Variants of a nanobody against a DUF3870 domain-containing protein

The target was a DUF3870 domain-containing protein from Eubacteriales.

Target sequence: MDYSPDTVFITGQARPAKEDAISLVHGVFYLGLIVDRKTGRIEDAQCNTILPMTDRFVHSLIVGKRLVEDMEELEKIIRSRYFALTQRALLASLKDARNQYLNLCRREEKI

Starting nanobody, numbered sequentially rather than by an antibody scheme: DVQLVESGGGLVQPGGSLRLSCAASESDPNYVRSAWYRQGPGEQRELVAVILGDIDPQYADSVKGRFTISRDNAKNMVYLLMSNLRPEDTAVYYCNRGRGEPWGQGTQVTVSS

Folding the sequences together gives this model.
């Protein structure tokens, strides 16, 4: 179905290792997130990996978590369950997405 | 109609301290953004402090070093600790989470010798 009007699309990026197949095809690990604007809850996620199963697994790990308050938990889950060459890239892209989301929150009202 | 309730204001002498509280409805989720504003007599409402989650506090230059914003996510509470108060801090203080959220009644802070 359609995403709630209260959600926003946030992206995160990172460079994968040179030996990773994503490096040969895309050059960048790319993570798209649908995030509840007010709470930072991740409602949906997709990455640009080659295998659809990788995308579904990453989705299952991170959807439902809060991009700001749950970052330490997300790191722990990914390190313990996502054994791929893109592990570091996924973690970096999540942190990049968090920074983009925080920047959005800051821009809504400036001091 | 009002979801946020401000409290903790009062009359204090210059140099004194107050702690303001902001209570959200029990049904509200923890919003990432929480902010304090103030409005002095005949003035426009101005942003005083903002916090994102329980991290990254930002302050207006006029209060930096004297005021501290914090939040308790378990209680869905936001606080403003005001120290070394000055007469120019006299205002009605409001908390708000932004993006069309209605304003509460506020809490009056009066700093007078």
């Amino acid at each position: 179905m359609d995403y709630s009007p209260d959600t926003v699309f946030i992206t995160g990026q990172a460079r994968p290792a040179k030996e990773d197949a994503i490096s040969l095809v895309h050059g960048v690990f790319y993570l798209g997130l649908i995030v509840d604007r007010k709470t930072g809850r991740i409602e949906d996620a997709q990455c640009n990996t080659i295998l659809p199963m990788t995308d579904r697994f990453v989705h299952s790990l991170i959807v439902g978590k809060r991009l700001v308050e749950d970052m330490e938990e997300l790191e722990k889950i990914i390190r313990s369950r996502y054994f791929a060459l893109t592990q570091r890239a996924l973690l970096a892209s999540l942190k990049d997405a968090r920074n983009q989301y925080l920047n959005l929150c800051r821009r809504e009202e400036k001091i | 109609d009002v979801q946020l309730v401000e409290s903790g204001g009062g009359l204090v002498q210059p140099g004194g301290s107050l702690r303001l509280s902001c209570a959200a409805s029990e049904s509200d989720p923890n919003y990432v953004r929480s902010a304090w504003y103030r409005q002095g007599p005949g003035e426009q409402r101005e942003l005083v402090a903002v916090i994102l989650g329980d991290i990254d506090p930002q302050y207006a230059d006029s209060v930096k070093g004297r005021f501290t914003i914090s939040r308790d996510n378990a209680k869905n509470m936001v606080y403003l600790l005001m120290s070394n108060l000055r007469p120019e801090d006299t205002a009605v203080y409001y908390c708000n989470r932004g993006r069309g959220e209605p304003w509460g009644q506020g809490t009056q802070v009066t700093v007078s010798s």

Every structure and binding outcome here was computed, and nothing was measured.

Predicted affinity after Leu52Ser, in the binder's CDR2, stood far below that of the starting parent. Leu52 had rested against the target's helical residues Leu102, Cys105 and Arg106, and the variant could not be placed reliably. Serine was probably too small and polar to cover that patch.

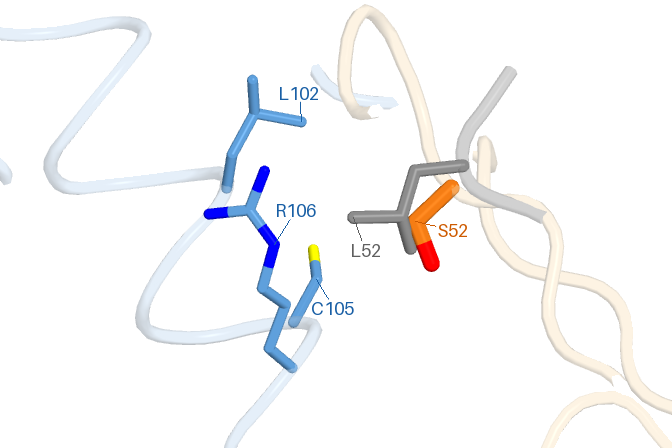
Leu52Ser laid onto the parent's pose, with the old side chain gray, the new one orange, and target Leu102, Cys105 and Arg106 blue. Only one of the repeated predictions is pictured each time, with dashes for its possible hydrogen bonds; the text goes by what most predictions agree on, which may be fewer bonds.

Following Pro29Thr in CDR1, predicted binding was greatly enhanced. Proline had only grazed target Thr39, and threonine made no lasting contact, but neighbouring binder Asn30 now lay against target Arg66 and hydrogen-bonded to it. Removing the rigid proline may have let the loop settle. This variant became the parent.

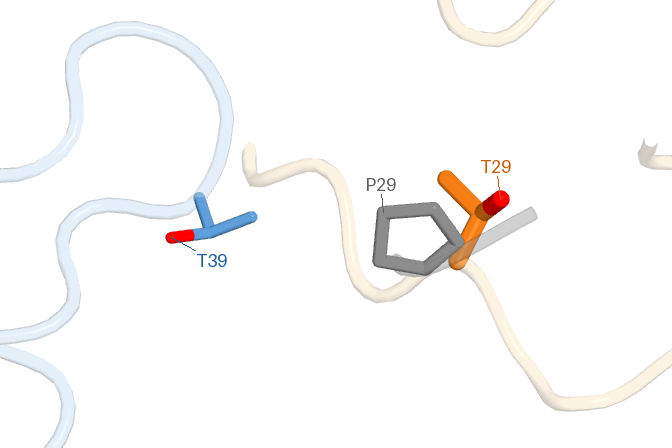
Pro29Thr beside target Thr39.

With Asn30Tyr in CDR1, binding was expected to be poorer. Tyrosine touched target Thr39, Arg66 and Glu69, but hydrogen-bonded to Glu69 in place of Arg66. The broader contact apparently did not make up for the original bond.

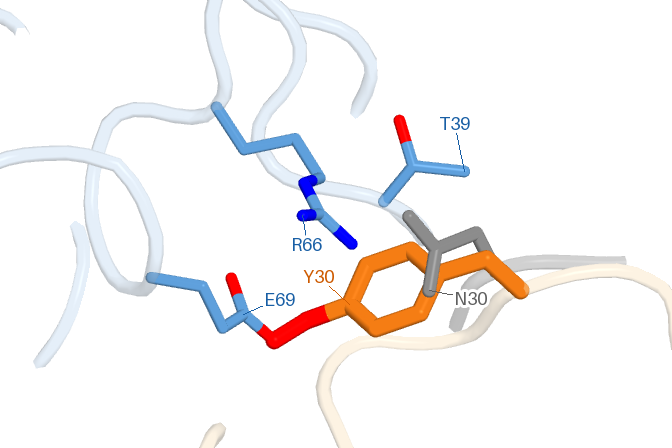
Asn30Tyr with target Thr39, Arg66 and Glu69.

Modelled affinity after the CDR2 swaps Leu52Trp and Gly53Met fell far below the parent's. Tryptophan met target Leu102 and Arg106 but not Cys105, and methionine found no steady partner where glycine had brushed target Val68 and Glu69. The binder shifted, with CDR1 giving up contacts at target Arg66 and Lys38 for others at Arg98 and Asn99. Neither swap could be blamed alone.

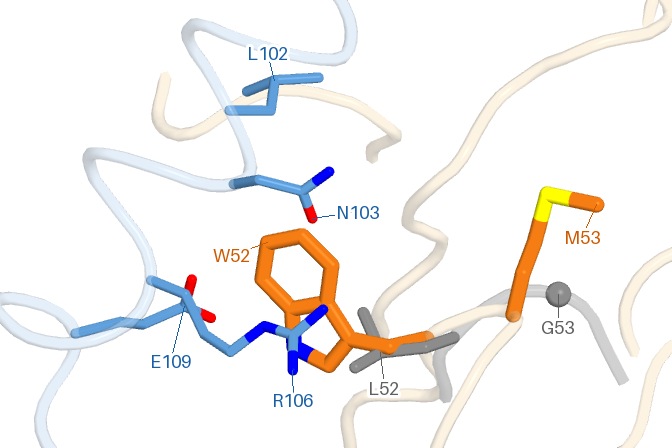
Leu52Trp and Gly53Met with target Leu102, Asn103, Arg106 and Glu109, the parent laid onto the new pose.

Following Ile55Leu in CDR2, computed binding was sharply reduced. The side chain moved from target Val68 to Leu102 and Arg106. Binder Leu52 slid from target Leu102 to Arg106 and Glu109, and binder Asp56 lost its salt bridge to target Arg106. A change in branching seemed enough to disturb the neighbours.

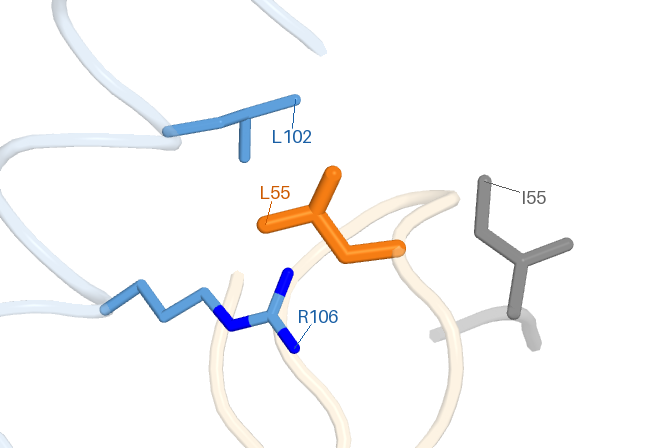
Ile55Leu with target Leu102 and Arg106, the parent laid onto the new pose.

With Leu52Ile, binding was predicted to be weaker. Isoleucine still touched target Leu102 and Cys105, and binder Arg71 gained a salt bridge to target Glu69. However, binder Asn30 let go of target Arg66, which may have cost more.

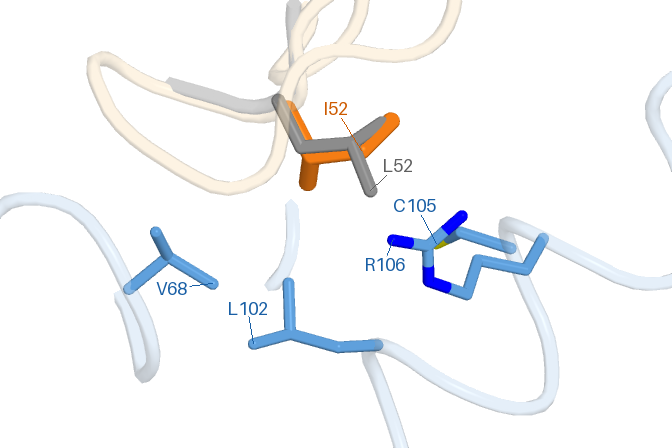
Leu52Ile with target Val68, Leu102, Cys105 and Arg106.

Predicted affinity after Tyr31Met in CDR1 stood far below the parent's. Both side chains lay against target Lys38, but binder Asn30 lost target Arg66, and binder Arg99 lost its salt bridge to target Glu109. The aromatic ring may have braced the binder better than flexible methionine could.

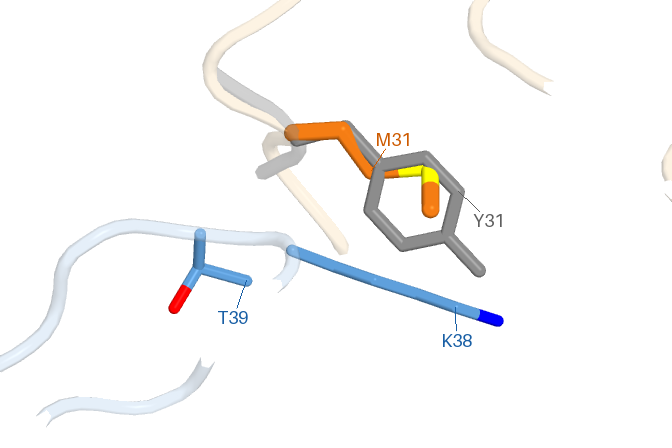
Tyr31Met beside target Lys38 and Thr39.

Following Ile55Val, modelled binding was essentially unaltered. Valine touched target Leu102 instead of Val68, and binder Arg71 formed a salt bridge with target Glu69. Unlike leucine, valine shares isoleucine's branching next to the backbone, which may explain the tolerance. The parent kept Ile55.

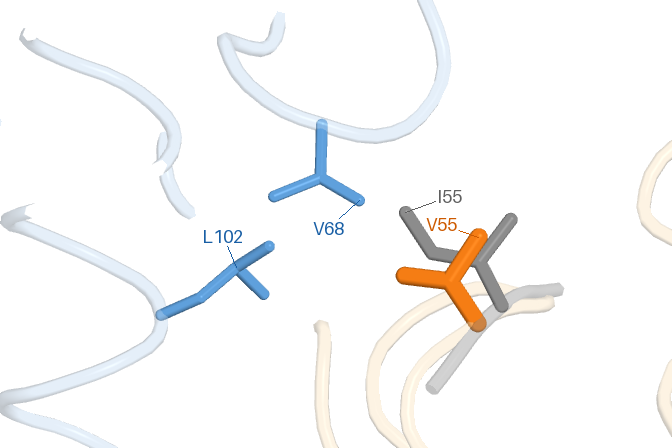
Ile55Val with target Val68 and Leu102.

With Val50Lys in CDR2 and Arg99Asn in CDR3, binding was expected to be much poorer. Lysine kept valine's contact with target Glu109 and added a salt bridge, while binder Arg33 and Arg71 also gained polar contacts. Asparagine had no steady partner, whereas arginine had paired with target Glu108 and Glu109. That loss may have dominated, though the swaps were not separated.

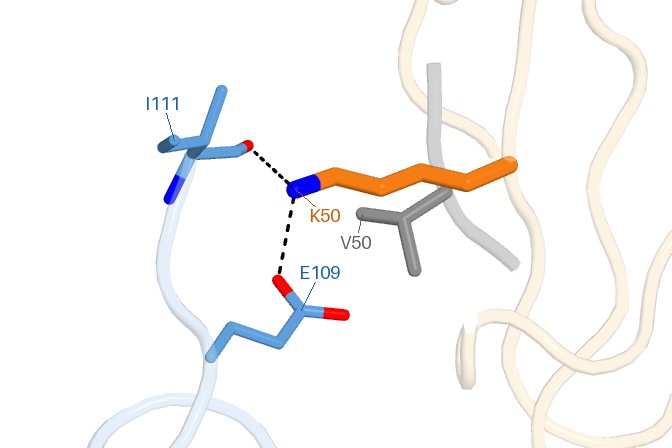
Val50Lys with target Glu109 and Ile111.

Computed affinity after Arg33His in CDR1 dropped far below the parent's. Arginine had formed a salt bridge with target Glu109, and no dependable pose emerged without it. Histidine, shorter and mostly neutral, probably could not supply that pairing.

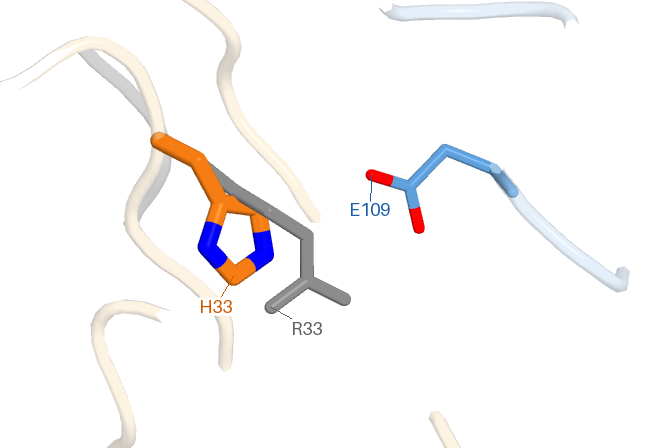
Arg33His laid onto the parent's pose, beside target Glu109.

Following Val32Asp in CDR1 and Val50Arg in CDR2, predicted binding was greatly reduced. The variant had no convincing placement. In the parent, Val32 had nestled against target Val68 and Tyr101 and shared a backbone hydrogen bond with target Lys38, while Val50 had touched target Glu109. Burying aspartate's charge or fitting arginine's bulk could each have been responsible.

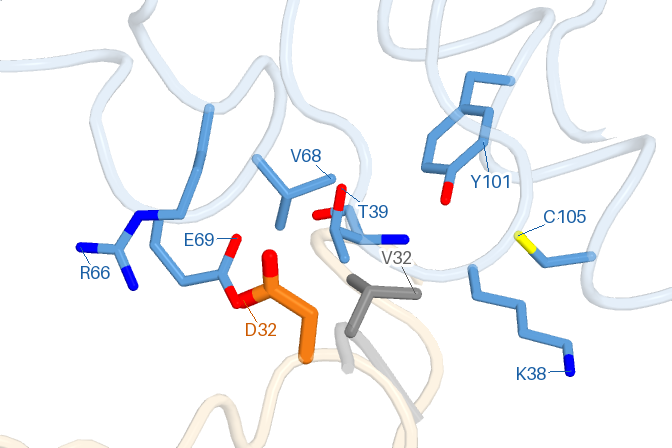
Val32Asp laid onto the parent's pose, among target Lys38, Thr39, Arg66, Val68, Glu69, Tyr101 and Cys105.

With Leu52Trp and Arg99His, binding was predicted to be better. Tryptophan kept leucine's contacts with target Leu102 and Cys105 and extended to Arg106 and Glu109. Histidine replaced arginine's salt bridges with a hydrogen bond to target Glu109, and binder Asn30 sat less closely against target Arg66. Wider coverage of the helix plausibly helped, although neither swap was tested alone. The contrast with the earlier tryptophan variant suggested that the accompanying swap mattered. Both swaps passed into the new parent.

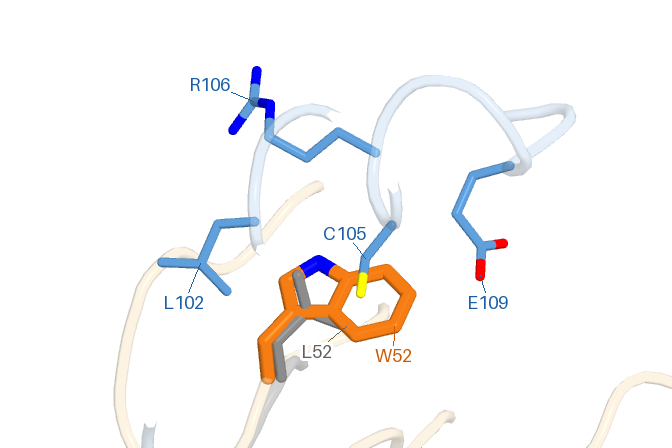
Leu52Trp with target Leu102, Cys105, Arg106 and Glu109.

Modelled affinity after Arg33Tyr stood far below that of the new parent. As with histidine, replacing the arginine that paired with target Glu109 left the pose uncertain. A large polar ring was apparently no substitute for a positive charge.

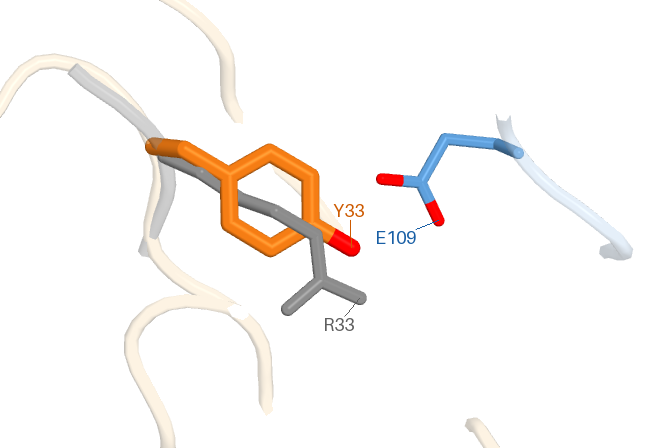
Arg33Tyr laid onto the parent's pose, beside target Glu109.

Following Ile55Tyr and Gln58Leu in CDR2, computed binding was strongly reduced. Tyrosine left isoleucine's site at target Val68 and Arg98 for Leu102, Asn103, Arg106 and the backbone of Asn99. Leucine kept glutamine's contacts with target Arg106 and Ile111 and added Glu109. CDR2 gained hydrogen bonds, but binder Tyr31 and Val32 came away from target Lys38, and Val32 from target Tyr101 too. Losing this CDR1 anchor probably outweighed the gains.

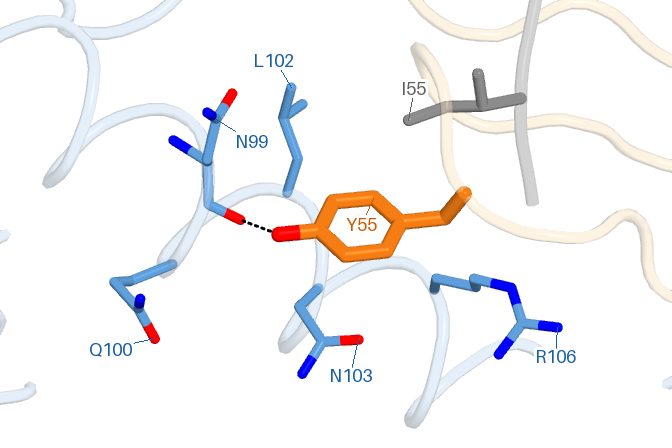
Ile55Tyr with target Asn99, Gln100, Leu102, Asn103 and Arg106, the parent laid onto the new pose.

With Gly53Asn and Gln58Arg, binding was expected to be far poorer. Asparagine pressed on target Glu69, which glycine had only skimmed, and binder Ile55 lost target Val68. Arginine retained contact with target Arg106 and Ile111 but brought like charges together. Repulsion, crowding at binder position 53, or both may have done the harm.

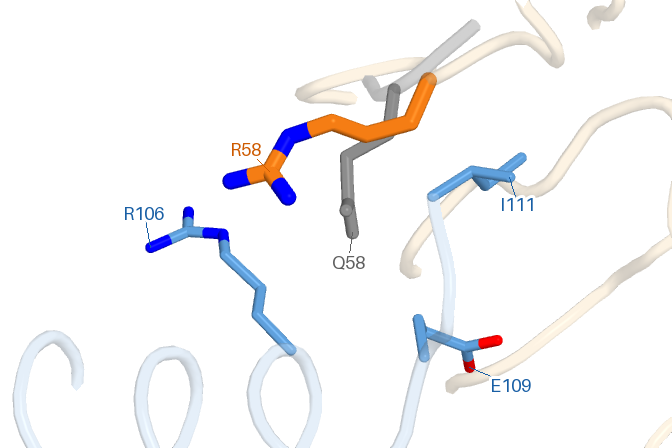
Gln58Arg with target Arg106, Glu109 and Ile111.

Predicted affinity after Gln58Met stood above the parent's. Methionine touched target Arg106 and Ile111 as glutamine had, while binder Asp56 gained contact with target Leu102, and binder His99 with target Glu108. A flexible nonpolar chain probably better suited the target's isoleucine and the hydrocarbon stem of its arginine. The swap was kept.

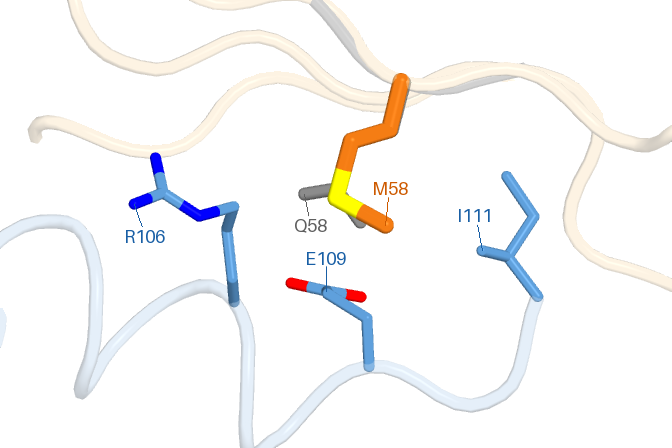
Gln58Met with target Arg106, Glu109 and Ile111.

The best design overall carried Pro29Thr, Leu52Trp, Gln58Met and Arg99His. It had a confidently modelled interface and was predicted to bind far better than the starting nanobody.

Final sequence: DVQLVESGGGLVQPGGSLRLSCAASESDTNYVRSAWYRQGPGEQRELVAVIWGDIDPMYADSVKGRFTISRDNAKNMVYLLMSNLRPEDTAVYYCNRGHGEPWGQGTQVTVSS

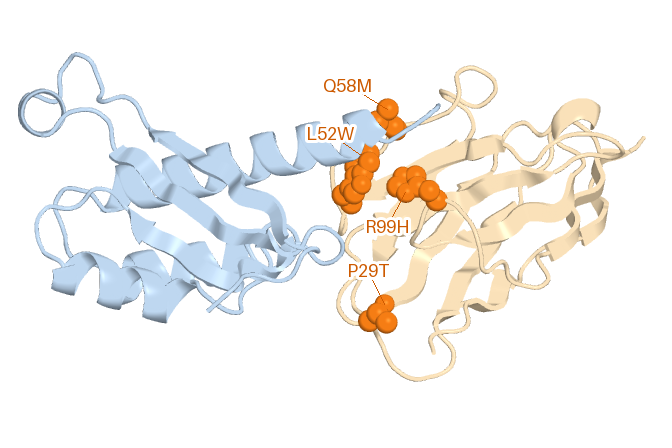
The whole final complex, with the target pale blue, the binder pale orange, and side chains that differ from the start as orange spheres.

Against the target's loops, the predictions favored a binder CDR1 with threonine rather than proline at 29, Asn30 hydrogen-bonding to target Arg66, and aromatic Tyr31 and nonpolar Val32 holding target Lys38. Around the target's helix and tail, they favored the positive charge of binder Arg33 at target Glu109, and a large hydrophobic side chain at binder position 52 over target Leu102 and Cys105, best as tryptophan together with His99. They also favored isoleucine or valine at 55 and methionine at 58, with binder Asp56 still paired to target Arg106.

The predictions disfavored replacing binder Arg33, putting serine or isoleucine at 52, tyrosine at 30, methionine at 31, or leucine at 55. On the weaker evidence of paired swaps, they also argued against enlarging Gly53, placing tyrosine at 55 or asparagine at 99, and adding charge at 32, 50 or 58. New contacts seldom helped when they came at the expense of CDR1's hold on the target.